The target is an ANTAR domain-containing protein from Intrasporangiaceae. The site is mostly helical, running along a long N-terminal helix and across several later ones, with hydrophobic patches set among charged side chains.

Target sequence: MSNEQPESGLESQRRFEELSARVAVTQADIAHLHNRLTEAHDRASATDDRADSDRRRIDDLETRADVDRLMLKELYEDGLLSAEHIAQLQDALTSSRKIGAAIGIVMVSRRVSETDAVDILKRASQAANLKLRVIAEEIVYTGDLSTLPPD

The starting design, an 80-residue minibinder with two helices joined by a loop: SDDIEDEFEEDLEEIEEEAGKIKGRAIRLLAEVVREYRAYDDDDDDDDDDDDFALLAYRLLSLIKQVLQVIKQAKKLKNQ

The predicted pose of the binder on its target:
Amino acid sequence: MSNEQPESGLESQRRFEELSARVAVTQADIAHLHNRLTEAHDRASATDDRADSDRRRIDDLETRADVDRLMLKELYEDGLLSAEHIAQLQDALTSSRKIGAAIGIVMVSRRVSETDAVDILKRASQAANLKLRVIAEEIVYTGDLSTLPPD
Amino acid sequence: SDDIEDEFEEDLEEIEEEAGKIKGRAIRLLAEVVREYRAYDDDDDDDDDDDDFALLAYRLLSLIKQVLQVIKQAKKLKNQ
Repeated sequence: MSNEQPESGLESQRRFEELSARVAVTQADIAHLHNRLTEAHDRASATDDRADSDRRRIDDLETRADVDRLMLKELYEDGLLSAEHIAQLQDALTSSRKIGAAIGIVMVSRRVSETDAVDILKRASQAANLKLRVIAEEIVYTGDLSTLPPD
Repeated sequence: SDDIEDEFEEDLEEIEEEAGKIKGRAIRLLAEVVREYRAYDDDDDDDDDDDDFALLAYRLLSLIKQVLQVIKQAKKLKNQ
């Protein structure tokens, strides 16, 4: 017998808090790896190794949608996600791209951190009883921040 | 010296290996977050909960891209 169906709001909050904590651990681990890589790079730079002025970086960055698609393909090939999960993830990624754009607009316009911009958008979503992606779509389309709460 | 260069390459290999493990764990964690997102995106459920899981997926996807960049950069430095 499976308990995969959603349950009370209290259980939802407990699962969110658990998953958030694991995401935070992942973030810390990656930050540590980044620091180790930076330190290794600094030691390597003592050999005067400058591989700069190459335009290939621009070509790698021009296909943001392709990067997301390649990441989903990698997840599928790793056997961690089914085809159904990939479709669901693609929907989440579409929403995430719009939310990310709105976050960036708020960060620049209000001169706030990413964390503060996310909080502003979440409060607007809750106050309007609209999904976050709906708030984000309106901001991206109009550029109008006048309906957002102050921060 | 050659000892310093050998230690540097060993550090890069260790970083790449550890990044690969973190990537795997992050991908599995993403699958869990997407499952919760779908569970709360239905009309019968509290819609505010799916926003939380969507934001968490956004964070986690950004982190996965970061660890992929660490892997790519470690490989690049090893070839230099």

All structures and outcomes here were computed rather than measured, with each effect judged by comparing predicted interfaces. Every trial began from the best design so far, called the parent.

## Trial 1: The loop and helix 2

D47P, D52L, Y58H and L61F moved predicted binding upward, and this variant became the parent. Phe61 kept leucine's contacts with target Met71 and Leu93 and reached further, to Leu72, Leu75 and Leu89. Leu52 traded a salt bridge with target Lys122 for packing on that residue and Leu132. Pro47 settled against target Asn129 and Leu130, while His58 hydrogen-bonded to target Ser96. Broader packing may explain the gain, but no single mutation can take the credit.

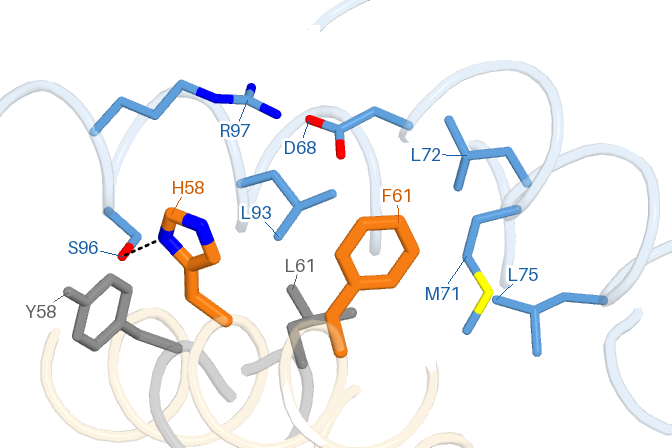
L61F and Y58H near target Met71, Leu93 and Ser96, with old side chains gray, new ones orange and target residues blue. Only one of the repeated predictions is pictured each time, with dashes for its possible hydrogen bonds; the text counts only contacts that most of the models share.

## Trial 2: Both helices

With E18M, V33K, V34T and F53Y, the binder was predicted to bind far less tightly than the parent. It could not be placed reliably, so there were no new contacts to interpret. In the parent, Val33 and Phe53 both lay against target Leu19, where an added charge or hydroxyl may be costly to bury.

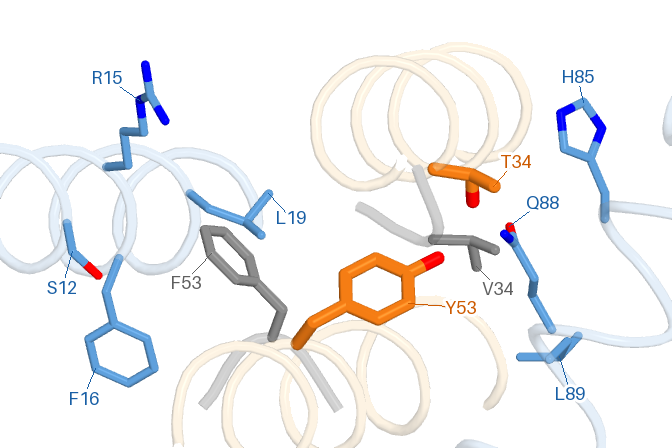
F53Y and V34T with target Phe16, Leu19, His85 and Leu89.

## Trial 3: Hydrophobic shapes

I15L, L29I and L55W gave a binder modelled as looser than the parent. Leu15 added target Leu33, and Ile29 lost target Val23. Leu55 had rested on target Ser96 and Ile99; tryptophan left Ser96 and extended to Phe16, Ile103 and Val118. Binder Asp51 also lost its hydrogen bond to target Ser95, so the bulky ring may have disturbed its neighbors.

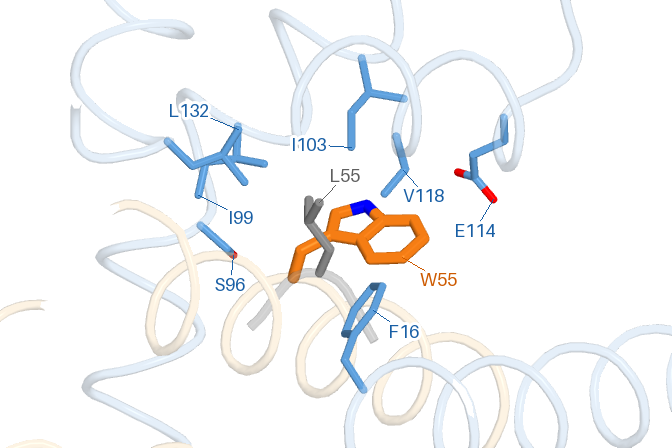
L55W with target Phe16, Ile99, Ile103 and Val118.

## Trial 4: Longer side chains

For A31K, V34L and V70I, predicted binding rose, and all three were carried forward. Ala31 had only grazed a target loop, whereas lysine was long enough to hydrogen-bond to the backbone of target Leu80 and lie along Leu81 and His85. Ile70 added target Leu33 to its contact with His34, and Leu34 kept valine's partners. The extra reach plausibly helped.

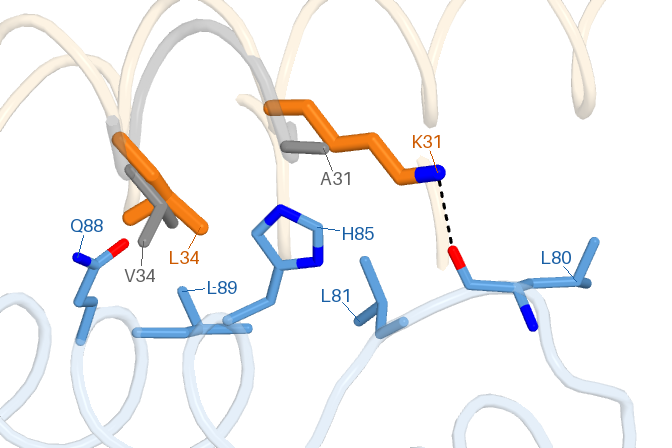
V34L and A31K with target Leu80, Leu81, His85 and Leu89.

## Trial 5: Tyrosine and proline

The complex carrying R25Y and L56P was computed to be less tight than the parent's. Leu56 had nestled among target Phe16, Leu19, Ser20 and Val23. Proline, which tends to break helices, made no lasting contact there, and the binder shifted. Tyr25 also replaced a salt bridge to target Asp29 with a hydrogen bond to Arg22.

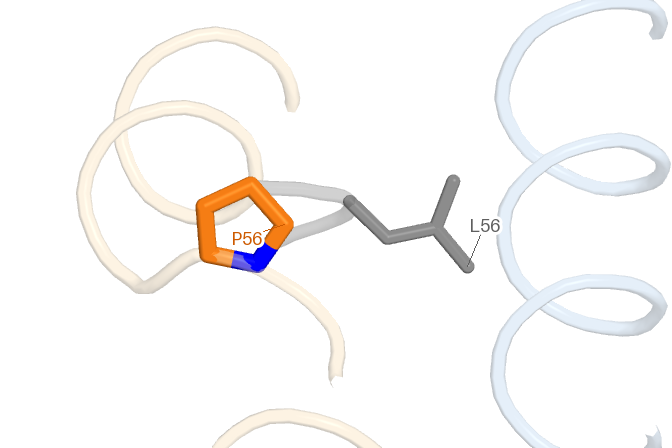
L56P, with the old binder laid onto the new pose.

## Trial 6: Along helix 1

E14G and I22L left the binder on par with the parent in the prediction, and neither was kept. Glycine gave up the salt bridge to target Arg36, while Leu22 added target Leu33 to its packing on Asp29 and Ile30. The effects may have been small or may have cancelled.

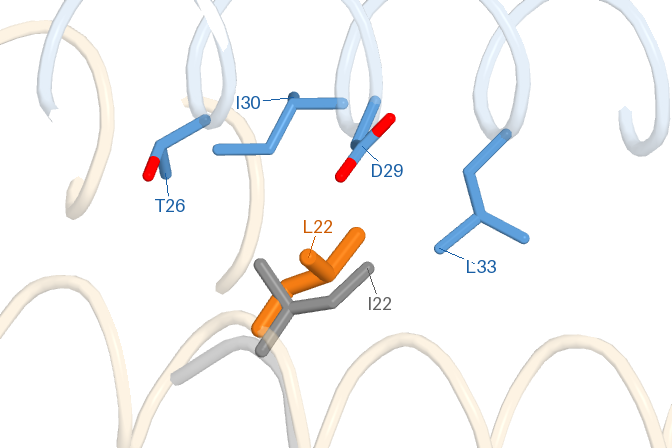
I22L with target Asp29, Ile30 and Leu33.

## Trial 7: Charged positions on helix 2

D48E and R59Y moved predicted binding in neither direction, so the parent stayed. Each exchanged a hydrogen bond for packing on the same partner, Glu48 on target Gln126 and Tyr59 on target Gln27. Neither hydrogen bond appeared essential.

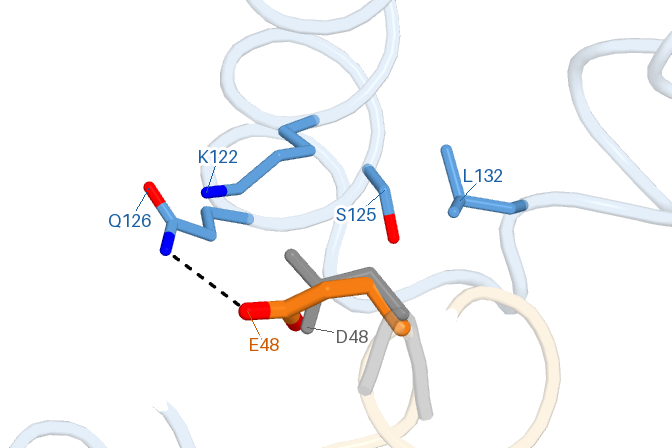
D48E with target Lys122, Ser125 and Gln126.

## Trial 8: Two alanines

The R25A and L60A variant was expected to bind about as tightly as the parent and was set aside. The salt bridge from Arg25 to target Asp29 disappeared, as did Leu60's packing on target Val23. Binder Leu63 picked up Val23, perhaps compensating.

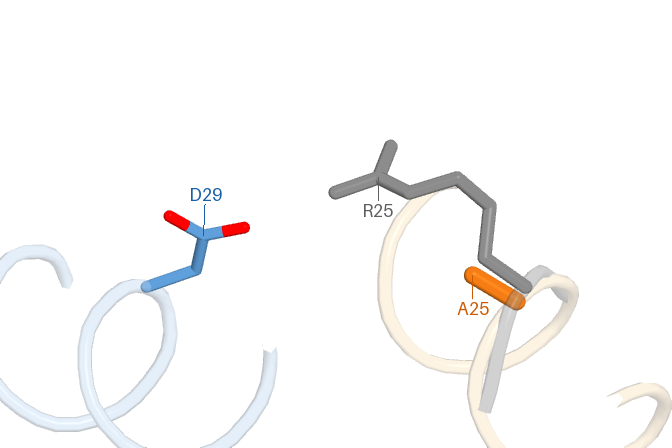
R25A with target Asp29.

## Trial 9: Facing the target's middle

L30T, F61N, L68A and K72F produced a binder predicted to be looser than the parent. Asn61 hydrogen-bonded to target Tyr76 but abandoned Met71, Leu72 and Leu89. Thr30 also left target Leu89, Ala68 left target Met71, and Phe72 swapped a salt bridge to target Glu74 for packing nearby. Stripping hydrophobic cover from this patch probably outweighed the new contacts.

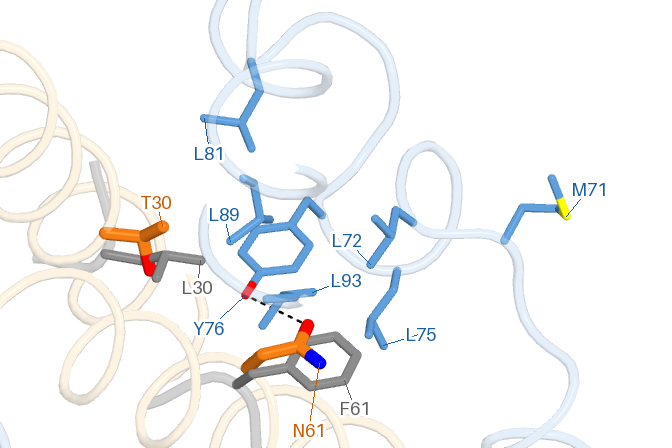
F61N and L30T with target Met71, Tyr76, Leu89 and Leu93.

## Trial 10: Charges and a hydroxyl

Predicted binding held level with E32R, Y37F and D51N, which were not kept. Arg32 put a positive charge near target Arg15 and Arg22, replacing a salt bridge to the latter. Phe37 and Asn51 lost hydrogen bonds to target Asp91 and Ser95, respectively, but retained most of their packing. A new salt bridge from binder Arg38 to target Glu84 may have offset the losses.

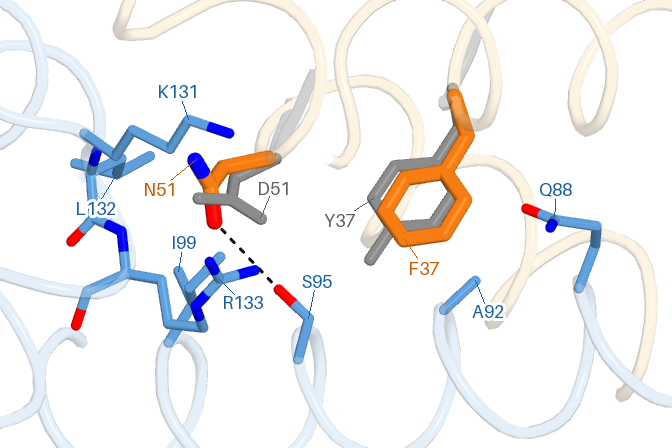
D51N and Y37F with target Ala92, Ser95, Ile99 and Arg133.

## Trial 11: The N-terminal stretch

With F8H and E18R, the modelled complex was about as tight as before, and the parent remained. His8 lost target Ala44 but hydrogen-bonded to Arg43. Arg18 still lay against target Leu33, as glutamate had, despite the like charge of target Arg36 nearby.

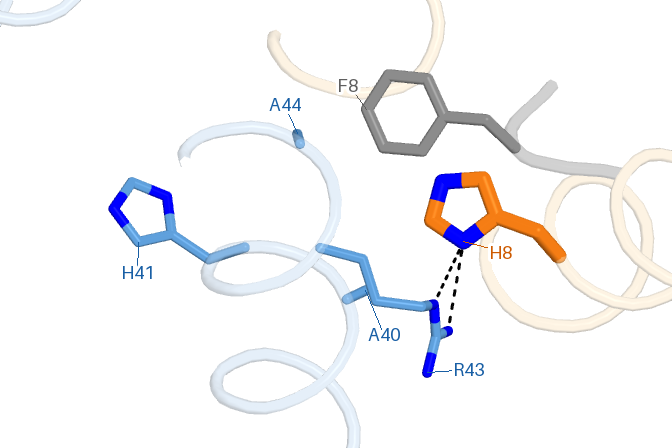
F8H with target Ala40, Arg43 and Ala44.

## Trial 12: The middle of helix 2

R59Q and F61L gave a binder computed to be on par with the parent, which stayed. Gln59 preserved the hydrogen bond to target Gln27, and Leu61 still touched target Met71, Leu72, Leu89 and Leu93. This suggested that the patch could accept a sizeable hydrophobic side chain without an aromatic ring.

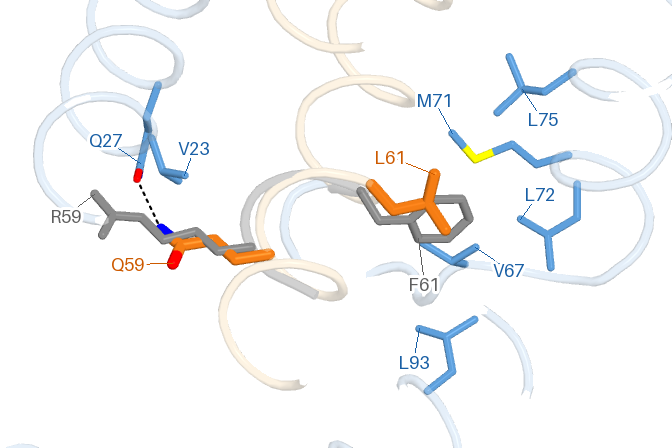
F61L and R59Q with target Gln27, Met71, Leu72 and Leu93.

## Trial 13: Tyrosines and other swaps

E36Q, L56Y, I64M and K65Y sent predicted binding downward. Tyr56 gained a hydrogen bond to target Ser20 but lost Leu19. Gln36 and Tyr65 gave up salt bridges to target Arg15 and Asp68, respectively, while Met64 stayed on target Met71. A poorer fit at position 56, the missing charge pairs, or both could be responsible.

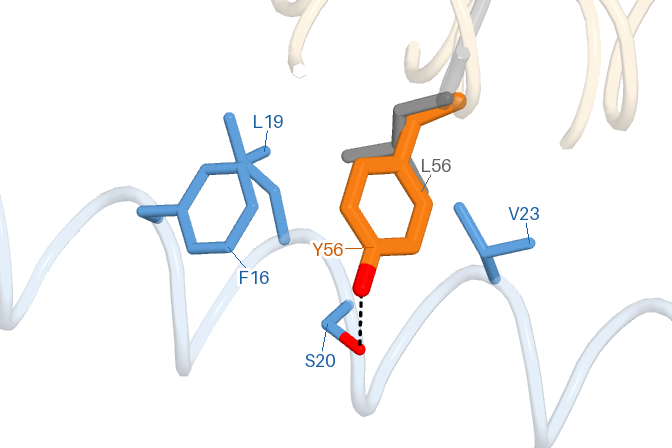
L56Y with target Phe16, Leu19, Ser20 and Val23.

## Trial 14: Two aspartates and an isoleucine

The D11L, I15V and D48T variant was predicted to bind about as tightly as the parent and was not kept. Leu11 lost the salt bridge to target Arg43 but stayed on Ala40, and the smaller Val15 still reached target Leu33 and Leu37. Thr48 exchanged a hydrogen bond to target Gln126 for packing on Lys122.

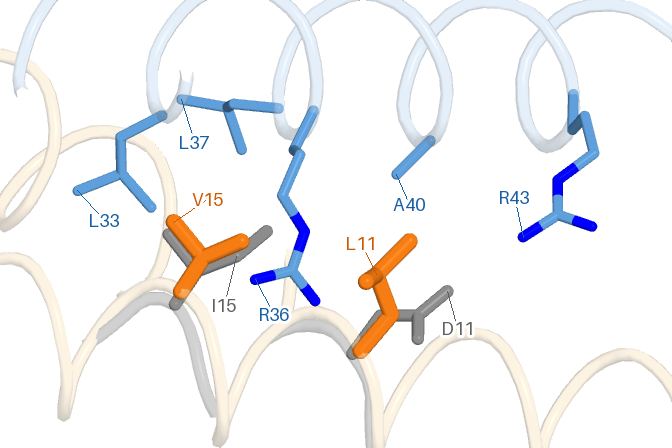
I15V and D11L with target Leu33, Leu37, Ala40 and Arg43.

## Trial 15: Glycine and two rings

A19G, D48Y and A54Y yielded a binder modelled as looser than the parent. Tyr54 reached beyond target Ala92 to Ser95, Ser96 and Arg133, but binder Tyr37 lost its packing on target Asp91 and Ala92, suggesting crowding. Tyr48 lost the hydrogen bond to target Gln126. Gly19, like alanine, only brushed target Leu33, though it may have destabilized its own helix.

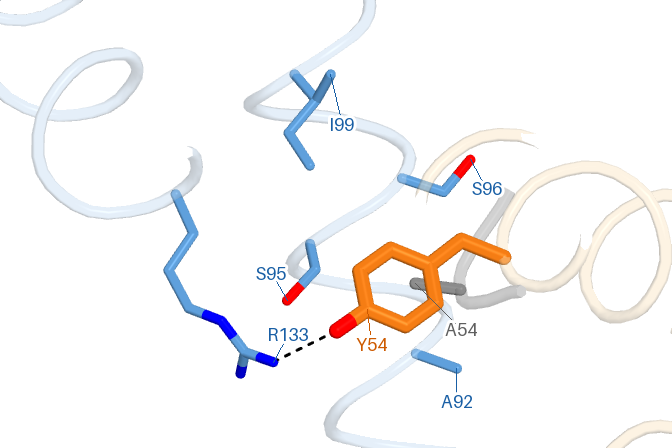
A54Y with target Ala92, Ser95, Ser96 and Arg133.

## Trial 16: Methionine and valine

With D49M and L68V, predicted binding went up, making this the new parent. Asp49 had hydrogen-bonded to target Ser12, whereas methionine packed against both Ser12 and Phe16. Val68 kept leucine's contact with target Met71. A flexible hydrophobic chain against the Phe16 ring is a plausible explanation, although the mutations were not tested separately.

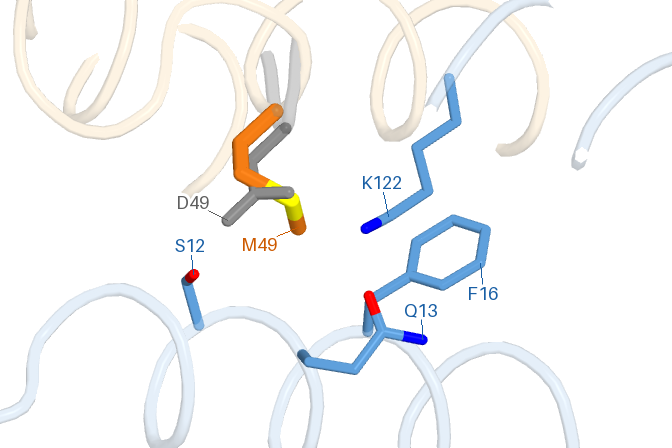
D49M with target Ser12, Gln13 and Phe16.

## Trial 17: Redistributing bulk

The A54L and F61A complex was computed to be less tight than the parent's. Ala61 touched only target Val67, leaving the patch that phenylalanine had covered. Leu54 added target Asp91, but binder Tyr37 again lost target Ala92. Either the vacancy or the crowding could have hurt.

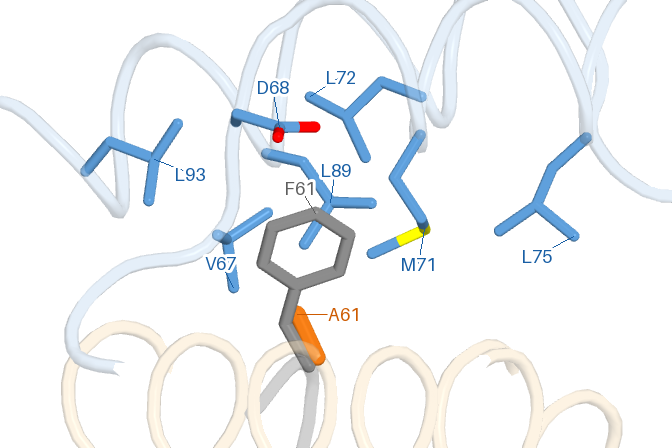
F61A with target Val67, Met71, Leu72 and Leu93.

## Trial 18: A loop charge and two leucines

D46K, L55A and L60F gave a binder expected to be looser than the parent. Ala55 lost target Ile99 and scarcely reached Ser96. Phe60 added target Arg22, while binder Glu32 lost its salt bridge to that arginine. Position 46 remained at the fringe of the interface. Alongside the tryptophan result, this hinted that a medium size suits position 55.

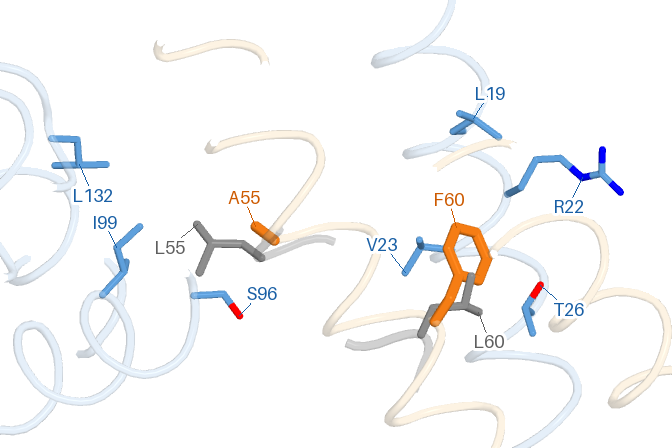
L60F and L55A with target Arg22, Val23, Ser96 and Ile99.

## The final design

The best design came from trial 16 and was predicted to bind far better than the start, with a confidently modelled interface. It carried A31K, V34L, D47P, D49M, D52L, Y58H, L61F, L68V and V70I.

Final sequence: SDDIEDEFEEDLEEIEEEAGKIKGRAIRLLKEVLREYRAYDDDDDDPDMDDLFALLAHRLFSLIKQVVQIIKQAKKLKNQ

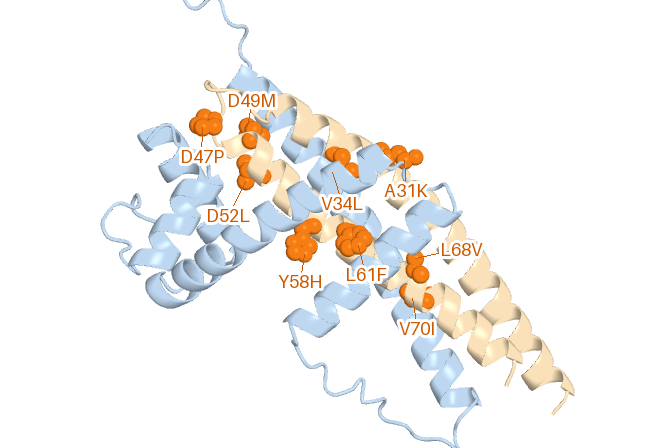
The final complex, with the target pale blue, the binder pale orange and side chains that differ from the start as orange spheres.

## What this target wants

The predictions favor hydrophobic cover in two main places, though mutations always came in groups and individual roles are inferred. Binder Met49, Leu52, Phe53 and Leu56 gather around target Phe16, with the last two also on Leu19. Phenylalanine or leucine at binder position 61 covers target Met71, Leu72, Leu89 and Leu93.

Around that core, the favored binder has leucine at 55 against target Ile99, and a small alanine at 54 that leaves room for its own Tyr37. Lysine at 31 reaches the target's Leu80 backbone, while hydrophobic side chains at 34 and 70 meet target Leu89 and Leu33. The salt bridges from binder positions 11, 14, 25 and 32 looked negotiable.

The predictions argue against small or polar residues at 61, proline or tyrosine at 56, bulk at 54, and either extreme of size at 55. They also warn against making positions 33, 34 and 53 more polar together, as in the variant with the largest predicted loss.